Mutating a nanobody against a Collinsella integration host factor-like protein

The target is an integration host factor-like helix-two turn-helix domain-containing protein from Collinsella.

Target sequence: MMGNGRNGGPINNPVPKLTANQRREFLKCAKAARRRRSEMLDRVREGTLDLVDVFSMSDAGDVDVRRTRVFTLLRCVPGWGFARAQRLMRSLGISETRRVRGLGHNQRAAILEAVRRSA

Starting nanobody, numbered sequentially along the chain: QVQLVETGGGSVQAGDSLTLSCAASERISRLIYVGWYRQVPGKEREPVAALFPRIDYTNYADSVEGRFTISRDNAKNTMYLRMSSLKPEDTAVYYCAATKRRRRTTAETYWGQGTQVTVSS

This is the structural model for those sequences.
């Protein structure tokens, strides 16, 4: 039984197709984005960026920072591992899937204070 | 308080280039962030280009990457936005912005007054 064309009737509504050049550019941009995020996190691990810097980057529209999970970021802070990061996020009621762009002002302040006290 | 003054706006044709300047009252090397935003009437201000001076890191909005370049001249306390291959869609008021660390855990963002860029077909 042939269904109607409702599930994207493939004959009438072709899926938009990227050109070879468009695919090449997309992959290049994605690789560059992964590199930038990794470099940012490495700087947090080595202490050359702190969380005030990172939150300022998010406010300035840095897409790589804004999409980074808070849990991932915390575990990059010197002296912060899985257990300490998890305890803080649970105490603040912040989901482990929360991204930097989704932190409220009070949540940021609490995170910054906790990191300051443990330093 | 950081004062920021934009210059270099104007009217150009599609395909032209234009360079915006932003003079800061503070040493750029002391700032967390300097950058450019733009605003089309009726829309929210959007980030265009960012520079983080301490780590010499730059980032660009997807719509301008490859066409715009942010740079700085520390001796002149001035940052620049070189805009090439301009399109009518780049028409907007461009704002310079800077973020200065205030205390160990706080920072504050300052804005210029804006400069108009108009790109005709």
């Amino acid at each position: 039984m042939m269904g109607n064309g409702r599930n994207g009737g493939p004959i009438n509504n072709p899926v938009p197709k990227l050109t070879a050049n468009q695919r090449r550019e997309f992959l290049k941009c994605a690789k560059a984005a992964r590199r930038r995020r990794s470099e940012m996190l490495d700087r947090v691990r080595e202490g050359t960026l702190d969380l005030v810097d990172v939150f300022s980057m998010s406010d300035a529209g840095d897409v790589d920072v804004r999409r980074t999970r808070v849990f991932t970021l915390l575990r990059c802070v010197p002296g912060w591992g899985f257990a300490r990061a998890q305890r803080l996020m649970r105490s603040l009621g912040i989901s482990e899937t929360r991204r930097v762009r989704g932190l409220g002002h009070n949540q940021r302040a609490a995170i910054l204070e906790a990191v300051r006290r443990s330093a | 308080q950081v004062q920021l003054v934009e210059t270099g706006g104007g009217s150009v044709q599609a395909g032209d280039s234009l360079t915006l300047s932003c003079a800061a009252s503070e040493r750029i090397s002391r700032l967390i962030y300097v950058g450019w935003y733009r605003q089309v009437p009726g829309k929210e201000r959007e980030p265009v280009a960012a520079l983080f001076p301490r780590i010499d890191y730059t980032n660009y909005a997807d719509s301008v990457e490859g066409r715009f370049t942010i740079s700085r001249d520390n001796a002149k306390n001035t940052m620049y936005l070189r805009m090439s291959s301009l399109k009518p869609e780049d028409t907007a008021v461009y704002y310079c912005a800077a973020t200065k660390r205030r205390r160990r855990t706080t920072a504050e963002t300052y804005w210029g007054q804006g400069t108009q860029v108009t790109v005709s077909s």

All structures and changes in binding described here come from computation, and none has been measured.

Mutant 1. With p.Ile32Arg, in the nanobody's CDR1, predicted affinity decreases relative to the starting design, our baseline. Ile32 only grazes the target's Val52, Asp53 and Ser56, whereas arginine forms salt bridges with the target's Asp50 and Asp53. The pose shifts, however. Although some contacts appear elsewhere, the nanobody's Arg54 loses its salt bridge to Asp53 and its hydrogen bond to the backbone of target Thr48, and its Ile55 leaves target Arg43. The new charge may be competing for an acidic patch that is already occupied. The baseline keeps Ile32.

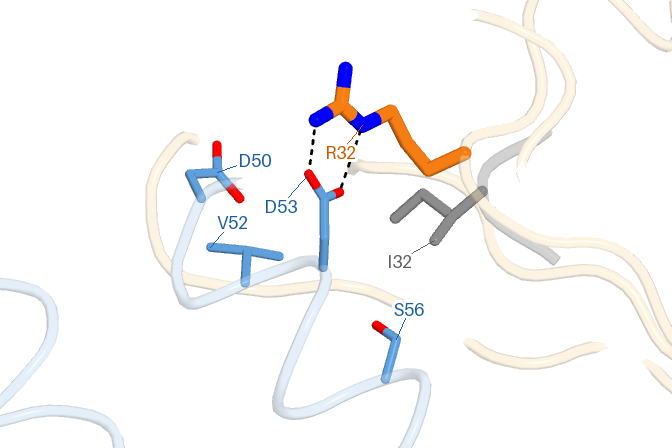
The p.Ile32Arg site with target Asp50, Val52, Asp53 and Ser56, showing the old side chain in gray, the new one in orange and the target's residues in blue. The close-ups each come from a single predicted structure, whose polar contacts are dashed; a bond that most other predictions lack is treated as absent in the text.

Mutant 2. The CDR2 mutation p.Tyr57Thr underperforms in silico. Tyr57 lies against the target's Arg36 and Met57 and makes a hydrogen bond to its Asp62. With threonine, the prediction cannot place the nanobody reliably, so there are no new contacts to interpret. Threonine has a hydroxyl too, but it is probably too short to reach the same partner or cover the same surface. Tyr57 stays.

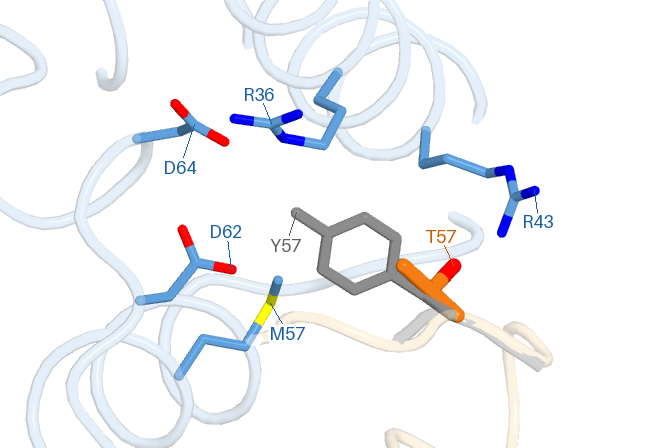
The p.Tyr57Thr site with nearby target residues, including Arg36, Met57 and Asp62.

Mutant 3. At the same position, p.Tyr57Phe comes out far behind in the prediction. Phenylalanine keeps the ring that could rest on the target's Arg36 and Met57 but has no hydroxyl to offer its Asp62, and again no dependable pose emerges. Taken with the threonine result, this suggests that the position needs a ring and a hydroxyl together, with the ring holding the polar group at the right distance. The baseline is unchanged.

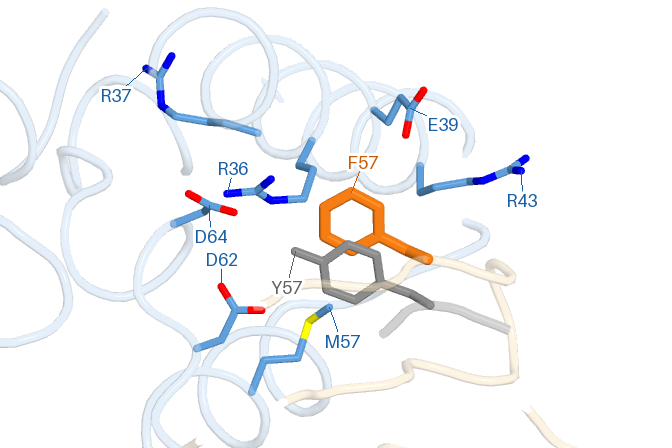
The p.Tyr57Phe site among target residues that include Arg36, Arg43, Met57 and Asp62.

Mutant 4. Predicted affinity is about the same with p.Thr105Leu, in CDR3. Thr105 rests against Leu112 on a target helix, and the larger leucine keeps that contact while also reaching target Arg116. Elsewhere, the nanobody's Pro47, Phe52 and Asn59 pick up contacts with the target's Ala60, Ser56 and Asp62, respectively. Leucine is a reasonable neighbor for another leucine, yet a longer set of contacts need not mean a better design. Thr105 is retained.

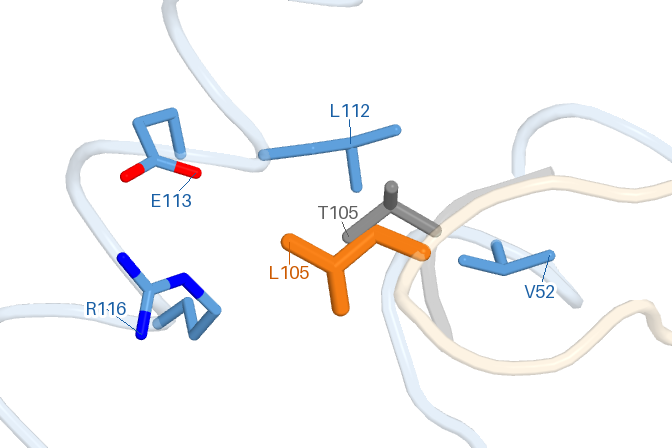
The p.Thr105Leu site with target Val52, Leu112, Glu113 and Arg116.

Mutant 5. The CDR3 mutation p.Arg103Ser outperforms the baseline in silico. Neither arginine nor serine touches the target consistently, so direct contacts do not explain the gain. Arg103 sits in a run of positively charged residues, and the target is itself rich in arginine. Removing a charge might ease repulsion within the loop or between the proteins, though that is only an inference. This mutant becomes the baseline.

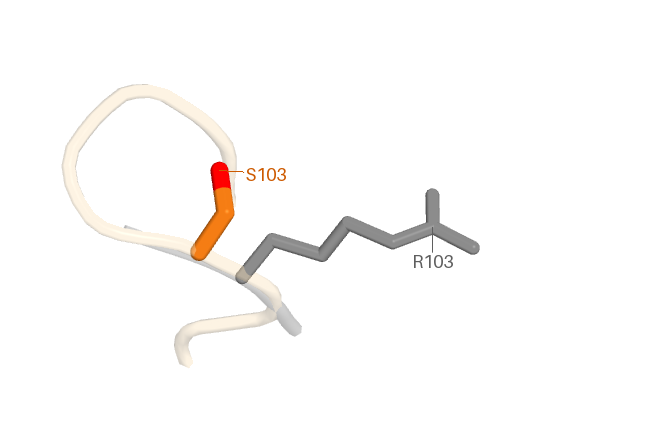
The p.Arg103Ser site, with no target residue close enough to be drawn.

Mutant 6. Next door in CDR3, p.Arg104Pro finishes level with the baseline in the prediction. Arg104 brushes the target's Val52, Arg116 and Ala119, and proline stays in similarly light contact with Val52 and Arg116. Proline removes a charge and restricts the backbone, so the lack of effect suggests a tolerant position. It also shows that removing an arginine from this loop is not automatically helpful. The mutation is not carried forward.

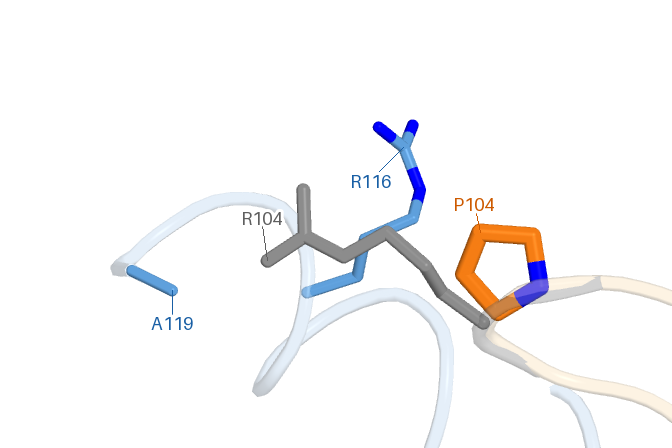
The p.Arg104Pro site with target Arg116 and Ala119.

Mutant 7. Predicted affinity decreases sharply with p.Phe52Tyr, in CDR2. Both rings sit against the target's Met57, and the mutant even adds a contact between the nanobody's Ile32 and target Asp53, so the contacts alone do not account for the drop. One possibility is that the extra hydroxyl crowds a snug, nonpolar site, or is shielded from water without finding a hydrogen-bond partner. The baseline keeps Phe52.

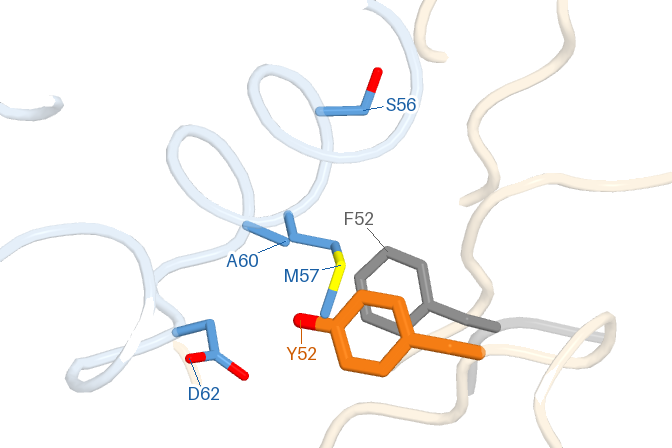
The p.Phe52Tyr site with target Ser56, Met57, Ala60 and Asp62.

Mutant 8. The pair p.Arg54Lys/p.Arg102Leu, in CDR2 and CDR3 respectively, comes out ahead in the prediction. Lys54 preserves what arginine did, a salt bridge to the target's Asp53 and a hydrogen bond to the backbone of its Thr48, and also nestles against Thr48. Position 102 has no persistent contact with the target as either arginine or leucine. The gain could reflect a neater fit for lysine, less positive charge in CDR3, or both, and this mutant cannot separate them. Both mutations join Ser103 in the baseline.

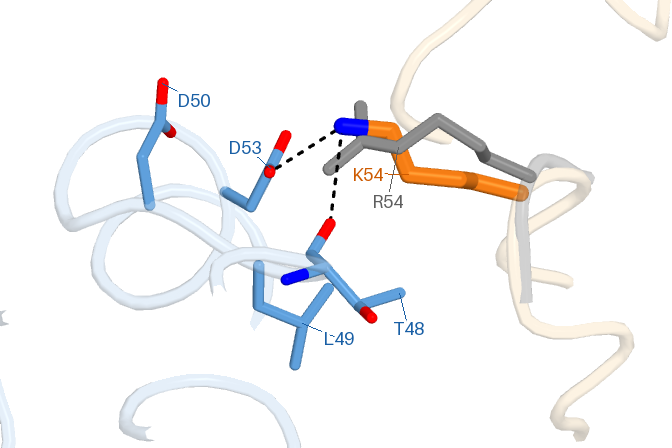
The p.Arg54Lys site with target Thr48, Leu49, Asp50 and Asp53.

Mutant 9. With p.Arg101Lys/p.Thr105Val, both in CDR3, predicted affinity decreases. Locally, little changes: Lys101 keeps the salt bridges to the target's Asp50 and Asp53 and the contact with its Val52, while Val105 meets target Leu112 and Arg116, as threonine does in the current baseline. Farther away, the nanobody's Lys54 loses its hold on target Thr48 and its Tyr57 comes off target Met57, although its Ile32 and Ile55 gain contacts. These conservative substitutions may disturb how CDR2 is seated, but this result alone cannot assign the loss to either. Neither is kept.

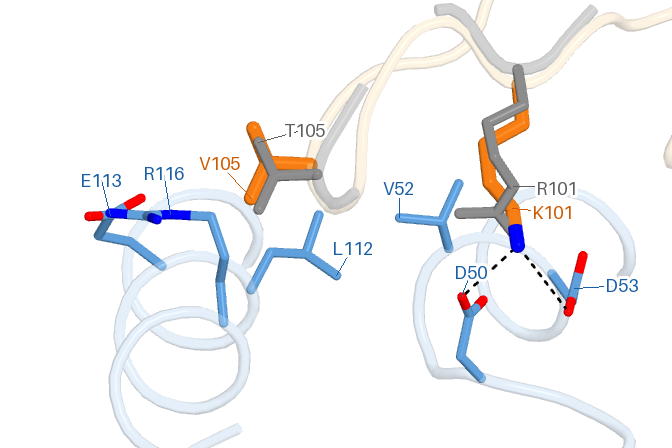
The p.Arg101Lys/p.Thr105Val sites with target Asp50, Val52, Asp53, Leu112, Glu113 and Arg116.

Mutant 10. The CDR3 mutation p.Thr99Tyr underperforms by a wide margin in silico. Thr99 makes only glancing contact with Ser56 on a target helix, and with tyrosine the prediction settles on no trustworthy arrangement of the complex. A light contact does not necessarily mean there is much space to fill. The ring is plausibly too large for the gap beside this helix. Thr99 remains in the baseline.

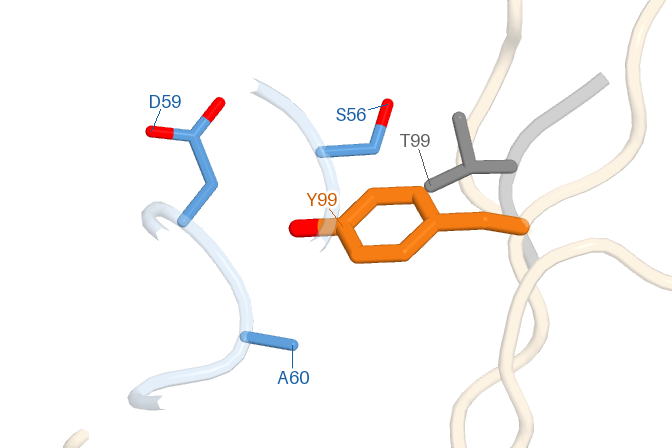
The p.Thr99Tyr site with target Ser56, Asp59 and Ala60.

Mutant 11. Combining CDR1 and CDR3 mutations in p.Arg30Ser/p.Arg104Pro leaves predicted affinity essentially unchanged. Position 30 has no lasting contact with the target before or after. In the current baseline, Arg104 lies against the target's Arg116, bringing like charges together, whereas proline only skims target Val52. That should relieve some repulsion, but it also gives up packing, and the nanobody's Lys54 loses its contacts with target Thr48. These effects may offset one another. The baseline stands.

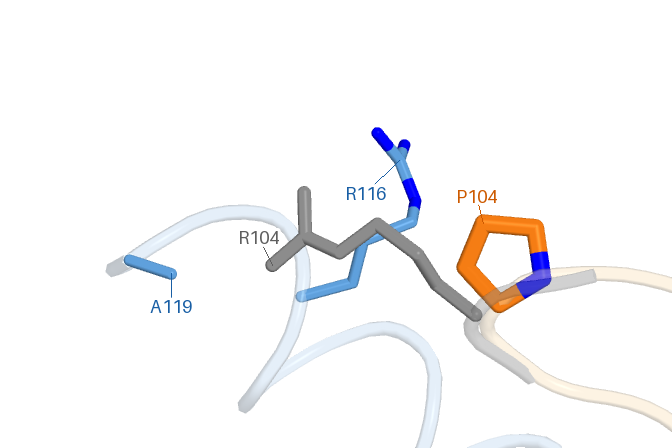
The p.Arg104Pro site with target Arg116 and Ala119 drawn.

Mutant 12. In CDR1, p.Ile32Phe falls far behind the baseline in the prediction. Isoleucine lightly touches the target's Val52, Asp53 and Ser56, but the phenylalanine mutant yields no reliable binding geometry. Arginine and phenylalanine differ greatly in chemistry, yet both are larger than isoleucine and both fare worse here. Limited room against the target helix is the simplest explanation that fits the two. Ile32 is kept.

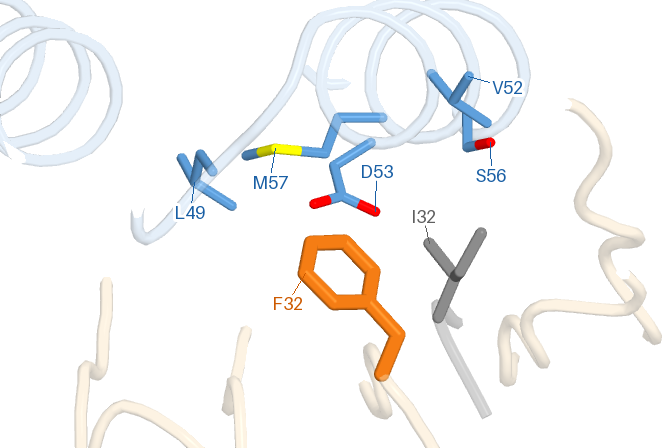
The p.Ile32Phe site with target Leu49, Val52, Asp53, Ser56 and Met57.

Mutant 13. Predicted affinity decreases greatly with p.Tyr33Lys/p.Arg101Leu, in CDR1 and CDR3. In the baseline, Tyr33 covers the target's Ala60, while Arg101 pairs with its Asp50 and Asp53 and leans on its Val52. The mutant cannot be positioned with any certainty. Lysine puts a charge where a ring met a nonpolar side chain, and leucine cannot form salt bridges. Either change could be costly, and their shares are unknown. Both are discarded.

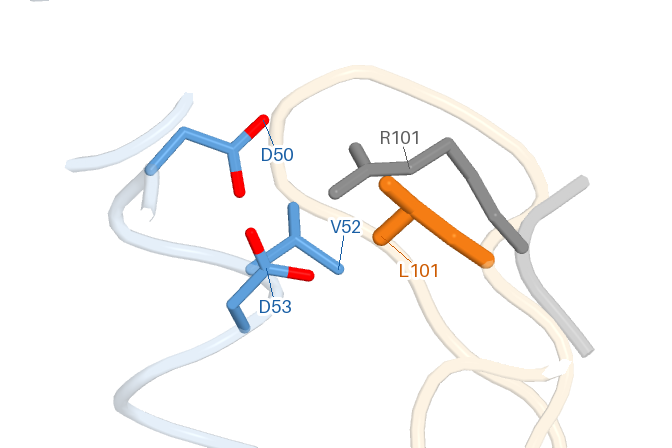
The p.Arg101Leu site, with the mutant laid onto the earlier design's pose, beside target Asp50, Val52 and Asp53.

Mutant 14. On its own, p.Arg101Lys underperforms in silico. Lysine again keeps the salt bridges to the target's Asp50 and Asp53 and the contact with its Val52. The nanobody's Ile32 gains contact with target Asp53 and Ser56, but its Lys54 lets go of target Thr48. This mutation is therefore enough to produce a loss like that of mutant 9, without the valine. Arginine's broad guanidinium group may span the aspartates in a geometry that lysine's amine cannot reproduce. Arg101 stays.

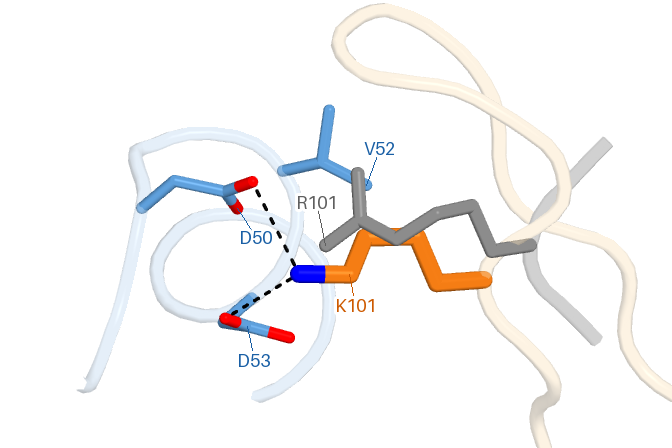
The p.Arg101Lys site with target Asp50, Val52 and Asp53.

Mutant 15. The CDR2 mutation p.Phe52Trp comes out behind in the prediction. Tryptophan maintains the contact with the target's Met57 and extends to its Ala60, while the nanobody's Lys54 no longer rests against target Thr48. The loss is smaller than with tyrosine, so size alone cannot explain both results. Each replacement adds bulk and a polar group, and the site appears to prefer phenylalanine's compact, wholly nonpolar ring. Phe52 is retained.

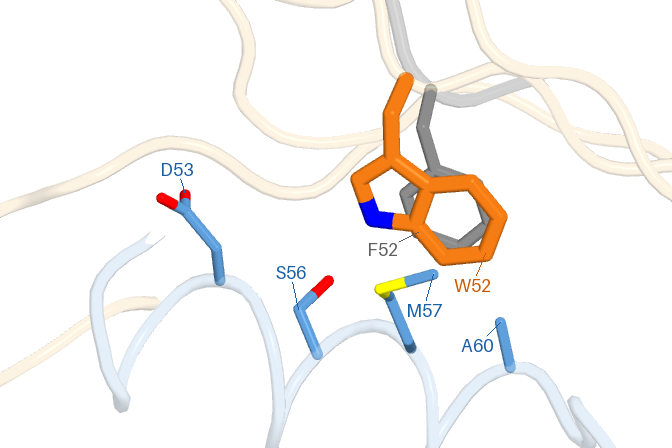
The p.Phe52Trp site with target Asp53, Ser56, Met57 and Ala60.

Mutant 16. With p.Thr99Asn, in CDR3, predicted affinity increases greatly. Where threonine only grazes the target's Ser56, asparagine forms a hydrogen bond to it. The nanobody's Tyr33 also settles against Ser56, and its framework residue Pro47 meets target Ala60 and Gly61. In exchange, the nanobody's Lys54 loses its packing against target Thr48, and its Asn59 loses a hydrogen bond to target Asp62. Asparagine seems to reach the serine without the bulk that tyrosine brings to this position. This mutant becomes the baseline.

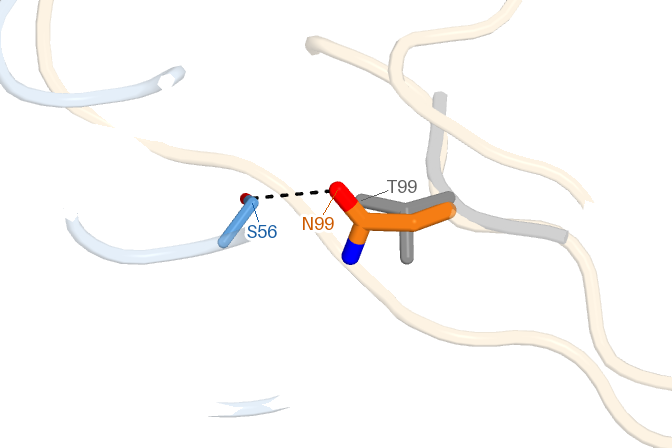
The p.Thr99Asn site with target Ser56.

Mutant 17. The CDR3 mutation p.Ala107Val makes no appreciable difference in silico. Alanine and valine both sit at the fringe of the target's Val52 and Ser56. The added methyl groups appear to be tolerated without finding a surface to fit closely against. The baseline keeps Ala107.

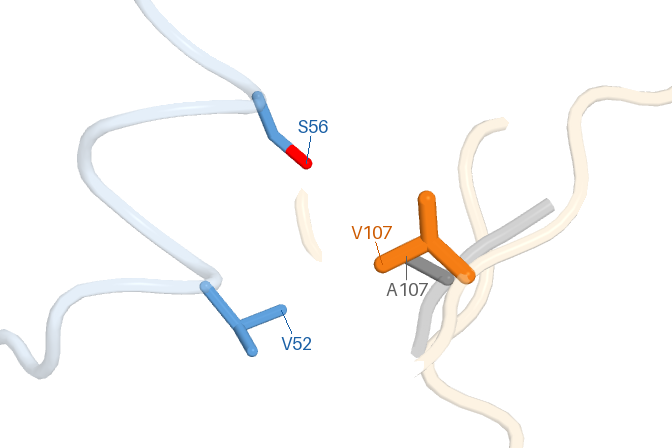
The p.Ala107Val site with target Val52 and Ser56.

The best design overall is mutant 16, which carries p.Arg54Lys/p.Thr99Asn/p.Arg102Leu/p.Arg103Ser. It comes out far ahead of the starting nanobody in the prediction, and its interface is modelled with confidence.

Final sequence: QVQLVETGGGSVQAGDSLTLSCAASERISRLIYVGWYRQVPGKEREPVAALFPKIDYTNYADSVEGRFTISRDNAKNTMYLRMSSLKPEDTAVYYCAANKRLSRTTAETYWGQGTQVTVSS

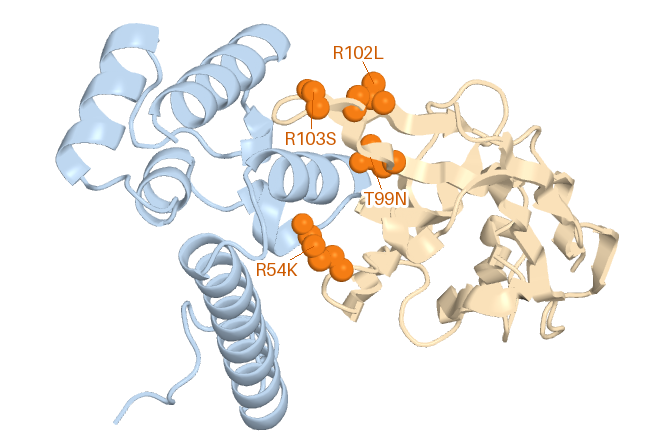
The whole final complex, with the target in pale blue, the nanobody in pale orange and the side chains that differ from the start as orange spheres.

Against this target, the predictions favor a binder that fits closely along the helix bearing Val52, Asp53, Ser56, Met57 and Ala60 and engages the loops at either end. The target's acidic Asp50 and Asp53 call for well-placed positive charges: arginine at nanobody position 101, where lysine does less well, and lysine or arginine at 54, which also bonds to the backbone of target Thr48. Target Ser56 suits a modest polar partner, asparagine at nanobody position 99. Target Met57 is best served by the nanobody's Phe52 and Tyr57, with the tyrosine hydroxyl reaching target Asp62.

Around this core in the final model, the nanobody's Tyr33 covers target Ser56 and Ala60, and its Ile55 meets target Arg43 and Leu49. The framework contributes too, with Tyr37 bonding to the backbone of target Asp59 and Pro47 lying against target Ala60 and Gly61. Nanobody positions 104, 105 and 107 appear more forgiving.

The predictions disfavor large side chains at nanobody positions 32 and 99, a bigger or more polar ring at 52, and loss of either the ring or the hydroxyl at 57. They favor serine over the arginine at 103, which has no target partner, although removing arginines elsewhere does not always help. An added contact or salt bridge is best judged by what happens to the rest of the interface.